Biochemist: A leucine surrounded by acidic side chains marks this site on the dihydrolipoyllysine-residue acyltransferase component of the branched-chain alpha-ketoacid dehydrogenase complex.

The target sequence is: MRGFDEDMAQQNEKTFHLPDLGEGLVEATVLEWLAGPGERVERNGPLVEVETTKSAAEIPSPHAGVVRRLHAEEGDVVEVGAPLVTFEVEAEEDGAGIVGTVPAGEPPRRRVRLTPPEDD

The starting minibinder, 91 residues long, is: LNYIRRNIIRMHEEENVRIGRELLRYFERLYNRERRPRTREVLKKIVRMTRLMLLIMRIRHMFSPEKARRMLRRKGEKTMRYFYEYVRLIQ

Computed backbone of the complex, before any changes:
Amino acid sequence: MRGFDEDMAQQNEKTFHLPDLGEGLVEATVLEWLAGPGERVERNGPLVEVETTKSAAEIPSPHAGVVRRLHAEEGDVVEVGAPLVTFEVEAEEDGAGIVGTVPAGEPPRRRVRLTPPEDD
Amino acid sequence: LNYIRRNIIRMHEEENVRIGRELLRYFERLYNRERRPRTREVLKKIVRMTRLMLLIMRIRHMFSPEKARRMLRRKGEKTMRYFYEYVRLIQ
Repeated sequence: MRGFDEDMAQQNEKTFHLPDLGEGLVEATVLEWLAGPGERVERNGPLVEVETTKSAAEIPSPHAGVVRRLHAEEGDVVEVGAPLVTFEVEAEEDGAGIVGTVPAGEPPRRRVRLTPPEDD
Repeated sequence: LNYIRRNIIRMHEEENVRIGRELLRYFERLYNRERRPRTREVLKKIVRMTRLMLLIMRIRHMFSPEKARRMLRRKGEKTMRYFYEYVRLIQ
């Protein structure tokens, strides 16, 4: 599809869903967003504080990147597995898949094949 | 306007559940009767914030007193802004 589809956004985006909170908990209430649209976050940095019937918990960001969209507002009840936030992430380091290329940054975590398939 | 504004402030400063429940009933009644989509959306946000402040008051022991007060003040300020938006929409 052409320019009115989300083709470019899909290539740069990751959506984080509310994770399993344990103990049979199936939902949480958003207490406070600690990062908002357009804001850069670090992996494990502050993202959102939620409440369950058992406790309040801070959920850290699973990615470094820019917050693109929040799928819930403060005060919303969000079910486990529902989308929570979409990030615009930078390319990962090399080591992913076939021809993974990442911007400079951290060293590669594992080697990838650098040669064509047959040992040339 | 001033009555609602004062009670939003009192709700979070005094952590007064009774005032919070009165505000919630007031805004829920407005929301239930409102048919205009944009105005109804603003009222929904007010109801959501008021419910959230009541929740924070109930669980305040999970936070330091300073954090709880800051959270409630921030939500009260949001509620105030939504209320002013509501007032502008019904004029």

Structural biologist: That leucine is target Leu31, on a strand. All structures and outcomes here are computed, not measured, and may be mistaken.

Biochemist: The first design swaps binder residues in helices 1 and 2, neither in steady contact with the target. How does Asn7Glu/Arg21Ile affect the favourability of binding?

Structural biologist: It is predicted to be about the same. The new residues also make no lasting contact. The parent, meaning the best design so far, remains the starting sequence.

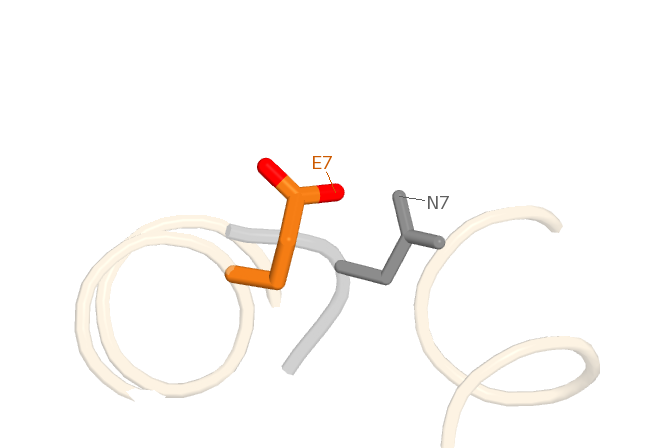
Asn7Glu, old side chain gray and new orange, with no target residue (blue in other close-ups) near enough to draw. These views use one predicted model apiece and draw its polar contacts as dashes; the discussion ignores those that don't recur across predictions.

Biochemist: In helix 4, Met71 rests on target Leu31, while Lys75 hydrogen-bonds to that leucine's backbone and pairs with Glu74. Would you expect Met71Phe/Lys75Arg to destabilise the complex?

Structural biologist: Yes, likely severely. No reliable binding arrangement emerges. Either bulkier side chain might crowd target Leu31.

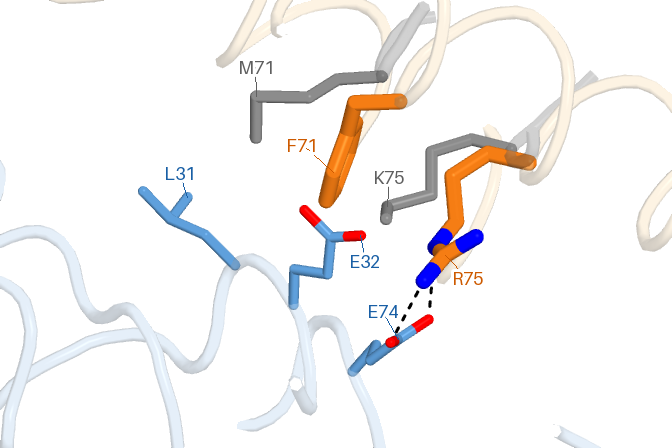
Met71Phe/Lys75Arg beside target Leu31, Glu32 and Glu74.

Biochemist: In helix 3, Lys45 has no steady partner, and Leu55 lies against target Thr29 and Glu51. Is binding enhanced by Lys45Tyr/Leu55Arg?

Structural biologist: No, predicted binding is greatly diminished, and the binder's placement becomes uncertain. Despite the acid nearby, position 55 may need leucine's shape more than a charge.

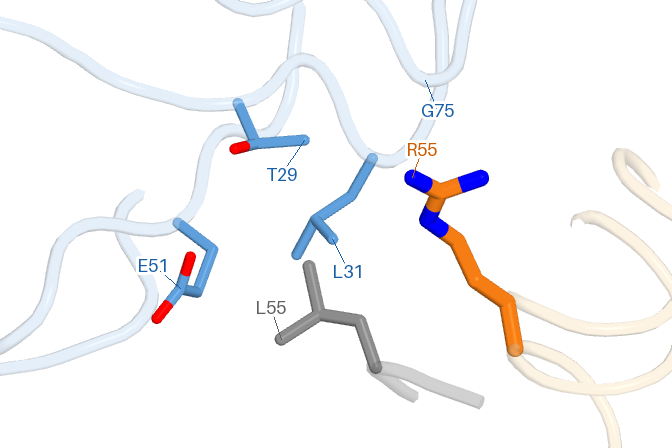
Leu55Arg overlaid on the parent's pose, with target Thr29, Leu31, Glu51 and Gly75.

Biochemist: Met62 in helix 3 touches target Ser55 and Ala56, and Phe63 in the following loop touches target Glu49 and Ala56. What does Met62Tyr/Phe63Tyr do to binding?

Structural biologist: It sharply weakens modelled binding, leaving no trustworthy contacts to inspect. Perhaps this edge cannot accommodate another ring or the added hydroxyls.

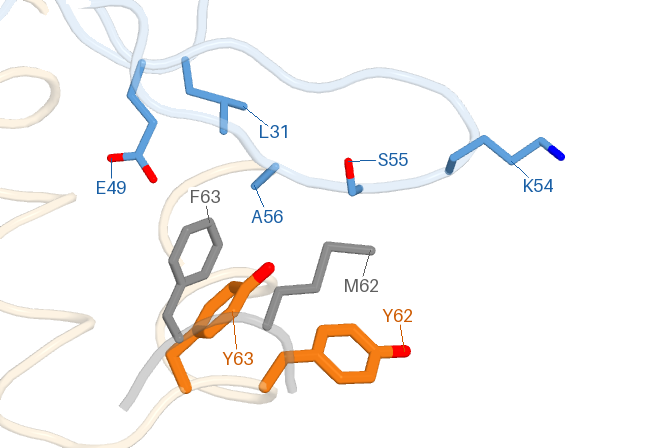
Met62Tyr/Phe63Tyr on the parent's pose, with target Leu31, Glu49, Lys54, Ser55 and Ala56.

Biochemist: Leu52 in helix 3 nestles against target Leu31, Glu74 and Gly75, near binder Lys75's hydrogen bond and salt bridge. Does Leu52Met/Lys75Arg leave binding unchanged?

Structural biologist: No, computed binding falls steeply, with no convincing pose. Both designs containing Lys75Arg fare badly, so arginine may fit poorly against the target backbone, but neither isolates it.

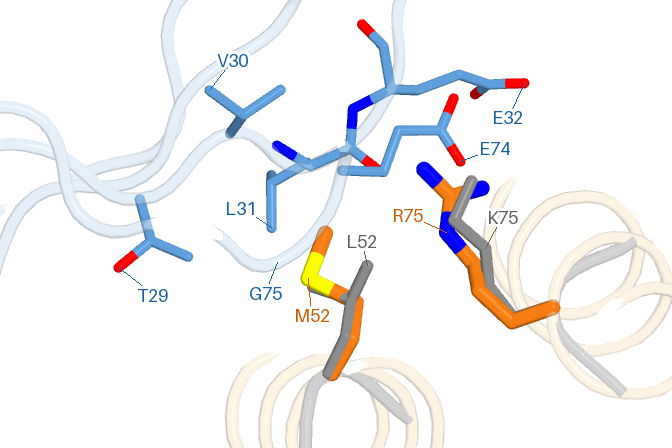
Leu52Met/Lys75Arg on the parent's pose, with target Thr29, Val30, Leu31, Glu32, Glu74 and Gly75.

Biochemist: Arg48 in helix 3 forms salt bridges with target Glu73 and Asp76, as Lys78 in helix 4 does with target Glu74. How does Arg48Ile/Lys78Arg affect the favourability of binding?

Structural biologist: It goes down in the prediction. Arg78 keeps its bridge, but Ile48 only grazes target Glu74 and Gly75. The lost charge pairing at 48 is the likely cost.

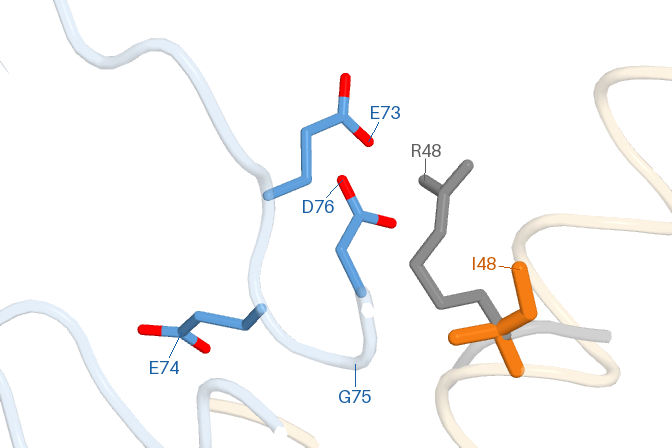
Arg48Ile with target Glu73, Glu74, Gly75 and Asp76.

Biochemist: Binder Arg48 also leans on target Gly75 and Asp76, and binder Met62 on Ser55 and Ala56. Would you expect Arg48Lys/Met62Asn to destabilise the complex?

Structural biologist: No, the complex is likely stabilised, and this becomes the parent. Lys48 keeps the bridges and the Gly75 contact, while Asn62 touches just target Ala56. Lysine may suit the acidic patch better, though the contacts don't explain the gain.

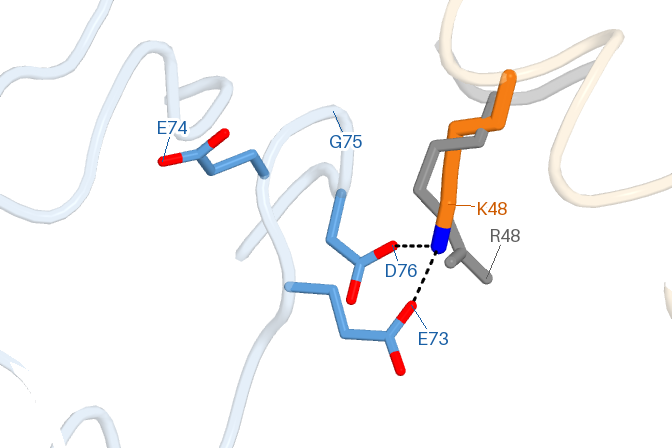
Arg48Lys with target Glu73, Glu74, Gly75 and Asp76.

Biochemist: In this parent, Leu55 meets target Thr29 and Leu31, and Phe63 meets target Leu31, Glu49 and Ala56. Is binding enhanced by Leu55Phe/Phe63Asn?

Structural biologist: No, it is predicted to be much diminished, and no dependable complex forms. A ring at 55 may be too bulky, while asparagine at 63 offers little nonpolar surface.

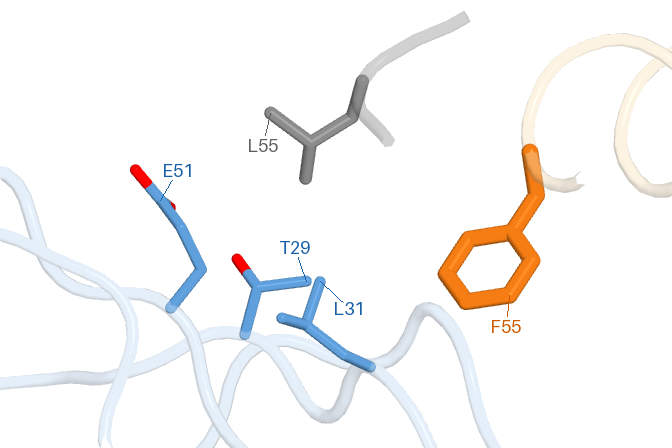
Leu55Phe on the parent's pose, with target Thr29, Leu31 and Glu51.

Biochemist: His12 in helix 1 has no steady target contact, and binder Asn62 touches target Ala56. What does His12Ser/Asn62Met do to binding?

Structural biologist: It strengthens predicted binding, so both swaps join Lys48 in the new parent. The restored Met62 reaches target Ser55 as well as Ala56, while Ser12 has no steady partner. Methionine's longer reach plausibly helps, though Ser12 could contribute indirectly.

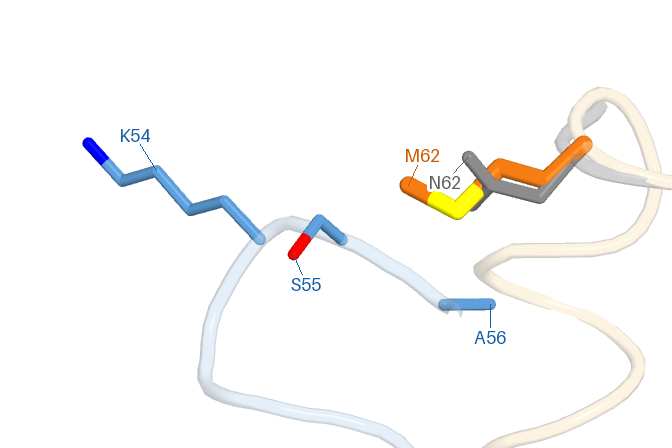
Asn62Met beside target Lys54, Ser55 and Ala56.

Biochemist: In helix 4, Lys67 pairs with target Glu49, and Arg74 with target Glu32. Does Lys67Glu/Arg74His leave binding unchanged?

Structural biologist: No, modelled binding goes down. Glu67 loses steady contact, and His74 merely brushes target Glu32 and Glu74. Removing positive charge opposite these acids probably accounts for it.

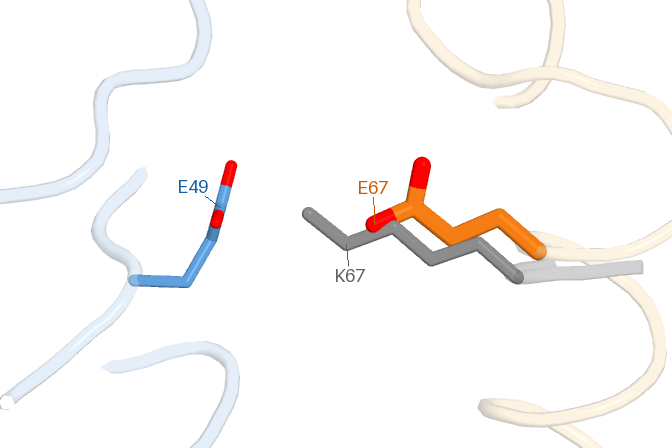
Lys67Glu with target Glu49.

Biochemist: Binder Leu52 covers target Leu31, Glu74 and Gly75. Binder Lys75 bonds to Leu31's backbone and now bridges target Glu32 and Glu74. How does Leu52Asn/Lys75Val affect the favourability of binding?

Structural biologist: It drops a long way in the prediction, with no credible docking. Asparagine is polar where leucine is greasy, and valine's side chain can form neither hydrogen bonds nor salt bridges, so either could be responsible.

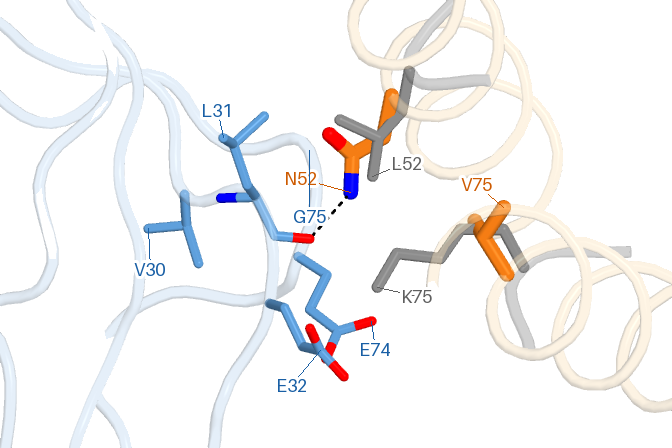
Leu52Asn/Lys75Val with target Val30, Leu31, Glu32, Glu74 and Gly75.

Biochemist: Binder Lys48 pairs with target Glu73 and Asp76, and binder Lys67 with Glu49. Would you expect Lys48His/Lys67Leu to destabilise the complex?

Structural biologist: Yes, a large loss is expected. The binder cannot be placed reliably. Histidine is mostly neutral and leucine uncharged, so both ends of the interface presumably lose attraction.

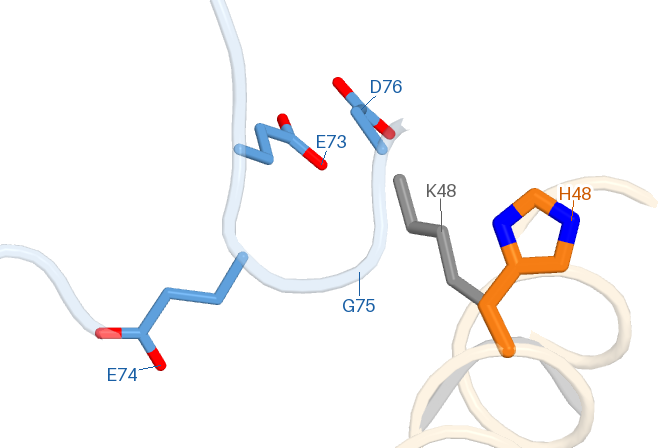
Lys48His on the parent's pose, with target Glu73, Glu74, Gly75 and Asp76.

Biochemist: Binder Leu55 now touches target Thr29, Leu31 and Glu51, while Lys67 bridges target Glu49. Is binding enhanced by Leu55Val/Lys67Asp?

Structural biologist: No, computed binding is greatly diminished. Val55 reaches only Glu51, and Asp67 has no steady partner. Binder Met62 also loses target Ala56, while Phe63 picks up target Arg111. Valine seems too short, and aspartate may repel Glu49.

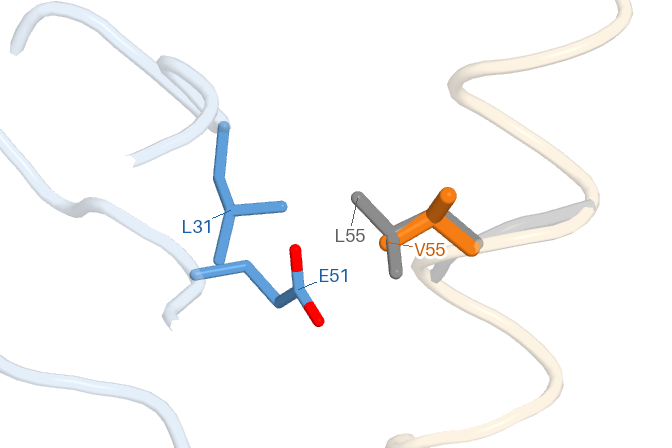
Leu55Val with target Leu31 and Glu51, the parent overlaid on the new pose.

Biochemist: Binder Met71 lies against target Leu31 and Glu32, and Lys78 pairs with target Glu74. What does Met71Gln/Lys78Pro do to binding?

Structural biologist: It weakens predicted binding drastically, leaving the pose unresolved. Proline removes a charge and may distort helix 4, while glutamine is probably a poorer neighbour for Leu31.

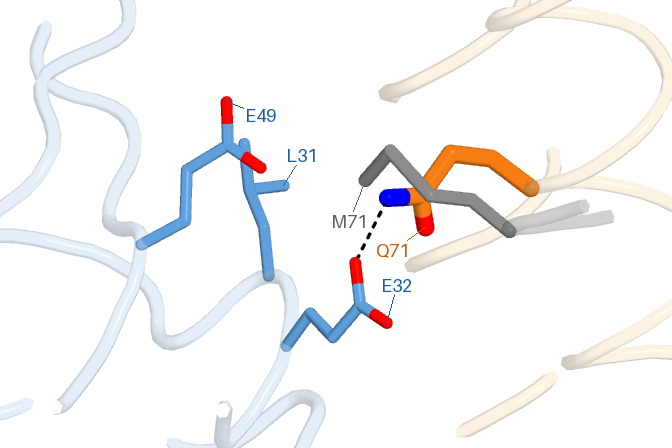
Met71Gln with target Leu31, Glu32 and Glu49.

Biochemist: Met49 in helix 3 rests on target Glu74, and binder Phe63 on target Ala56. Does Met49Ile/Phe63Tyr leave binding unchanged?

Structural biologist: No, modelled binding plunges, and no clear arrangement appears. Tyrosine at 63 again accompanies a large loss, although isoleucine's branching at 49 could also fit badly.

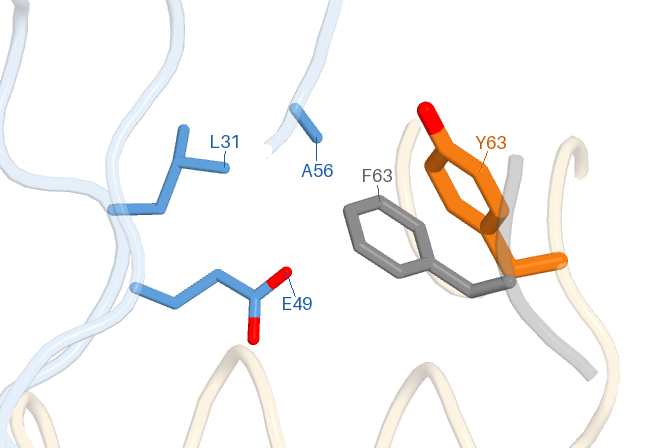
Phe63Tyr on the parent's pose, with target Leu31, Glu49 and Ala56.

Biochemist: With binder Phe63 against target Ala56 and Lys67 bridging target Glu49, how does Phe63Asn/Lys67His affect the favourability of binding?

Structural biologist: It is predicted to fall sharply. Asn63 scarcely reaches Ala56, and His67 touches and hydrogen-bonds to Glu49 without a salt bridge. Binder Leu55 loses target Leu31 and Met62 loses Ala56, suggesting that the loosening spreads.

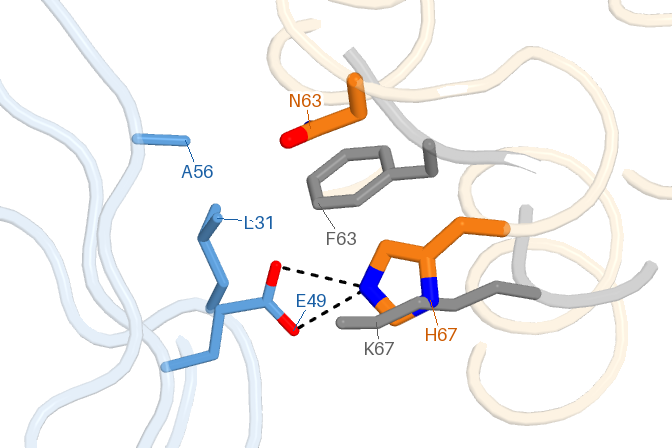
Phe63Asn/Lys67His with target Leu31, Glu49 and Ala56.

Biochemist: Binder Leu52 sits against target Leu31, Glu74 and Gly75, and Arg70 in helix 4 pairs with target Glu32. Would you expect Leu52Ile/Arg70Gln to destabilise the complex?

Structural biologist: Yes, markedly so in the prediction. Ile52 keeps Glu74 and Gly75 but misses Leu31, and Gln70 makes no lasting contact. Binder Ile59 also leaves Leu31, and Met71 leaves Glu32. Altered branching and lost charge may both matter.

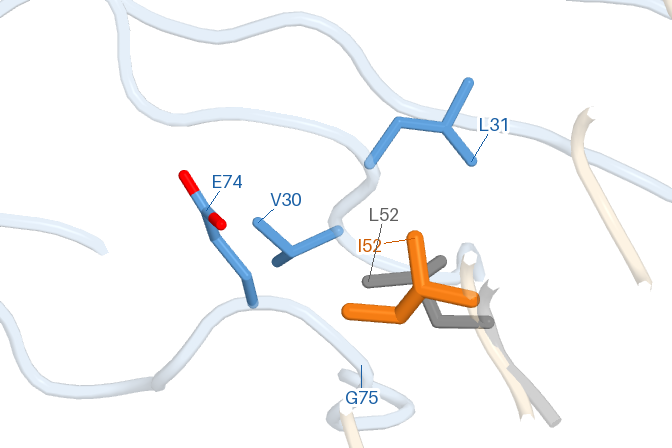
Leu52Ile with target Val30, Leu31, Glu74 and Gly75.

Biochemist: Which design comes out best overall?

Structural biologist: The one carrying His12Ser/Arg48Lys, with Met62 restored, which is predicted to bind far better than the start: LNYIRRNIIRMSEEENVRIGRELLRYFERLYNRERRPRTREVLKKIVKMTRLMLLIMRIRHMFSPEKARRMLRRKGEKTMRYFYEYVRLIQ

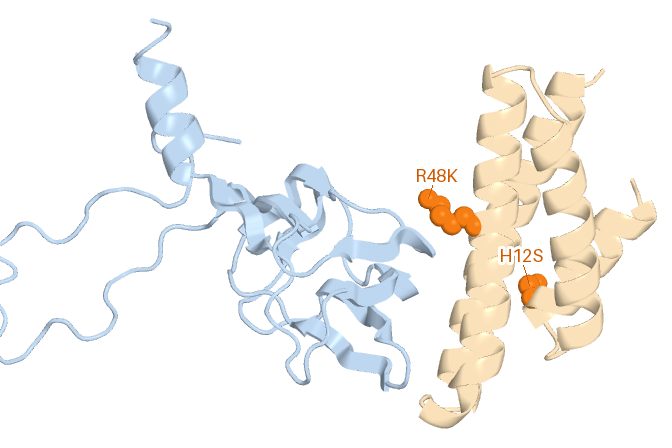
The final complex, target pale blue and binder pale orange, with the changed side chains Ser12 and Lys48 as orange spheres.

Biochemist: So what does this target want from a binder?

Structural biologist: The predictions favour a nonpolar centre bordered by positive charge. Binder Leu52, Leu55, Ile59 and Met71 surround target Leu31, with Met62 and Phe63 against target Ala56 and Met49 against target Glu74.

Around them, binder Lys48 pairs with target Glu73 and Asp76, Lys67 with Glu49, Arg70 and Arg74 with Glu32, and Lys78 with Glu74. Binder Lys75 links centre and border, bridging target Glu32 and Glu74 while bonding to Leu31's backbone.

Because the swaps come in pairs, each position's needs remain an inference. Still, the predictions favour keeping leucine at 52 and 55, phenylalanine at 63 and lysine at 75, where even close relatives appear in much poorer designs. They argue against neutral or acidic replacements along the charged border, polar residues in the centre, and proline in helix 4.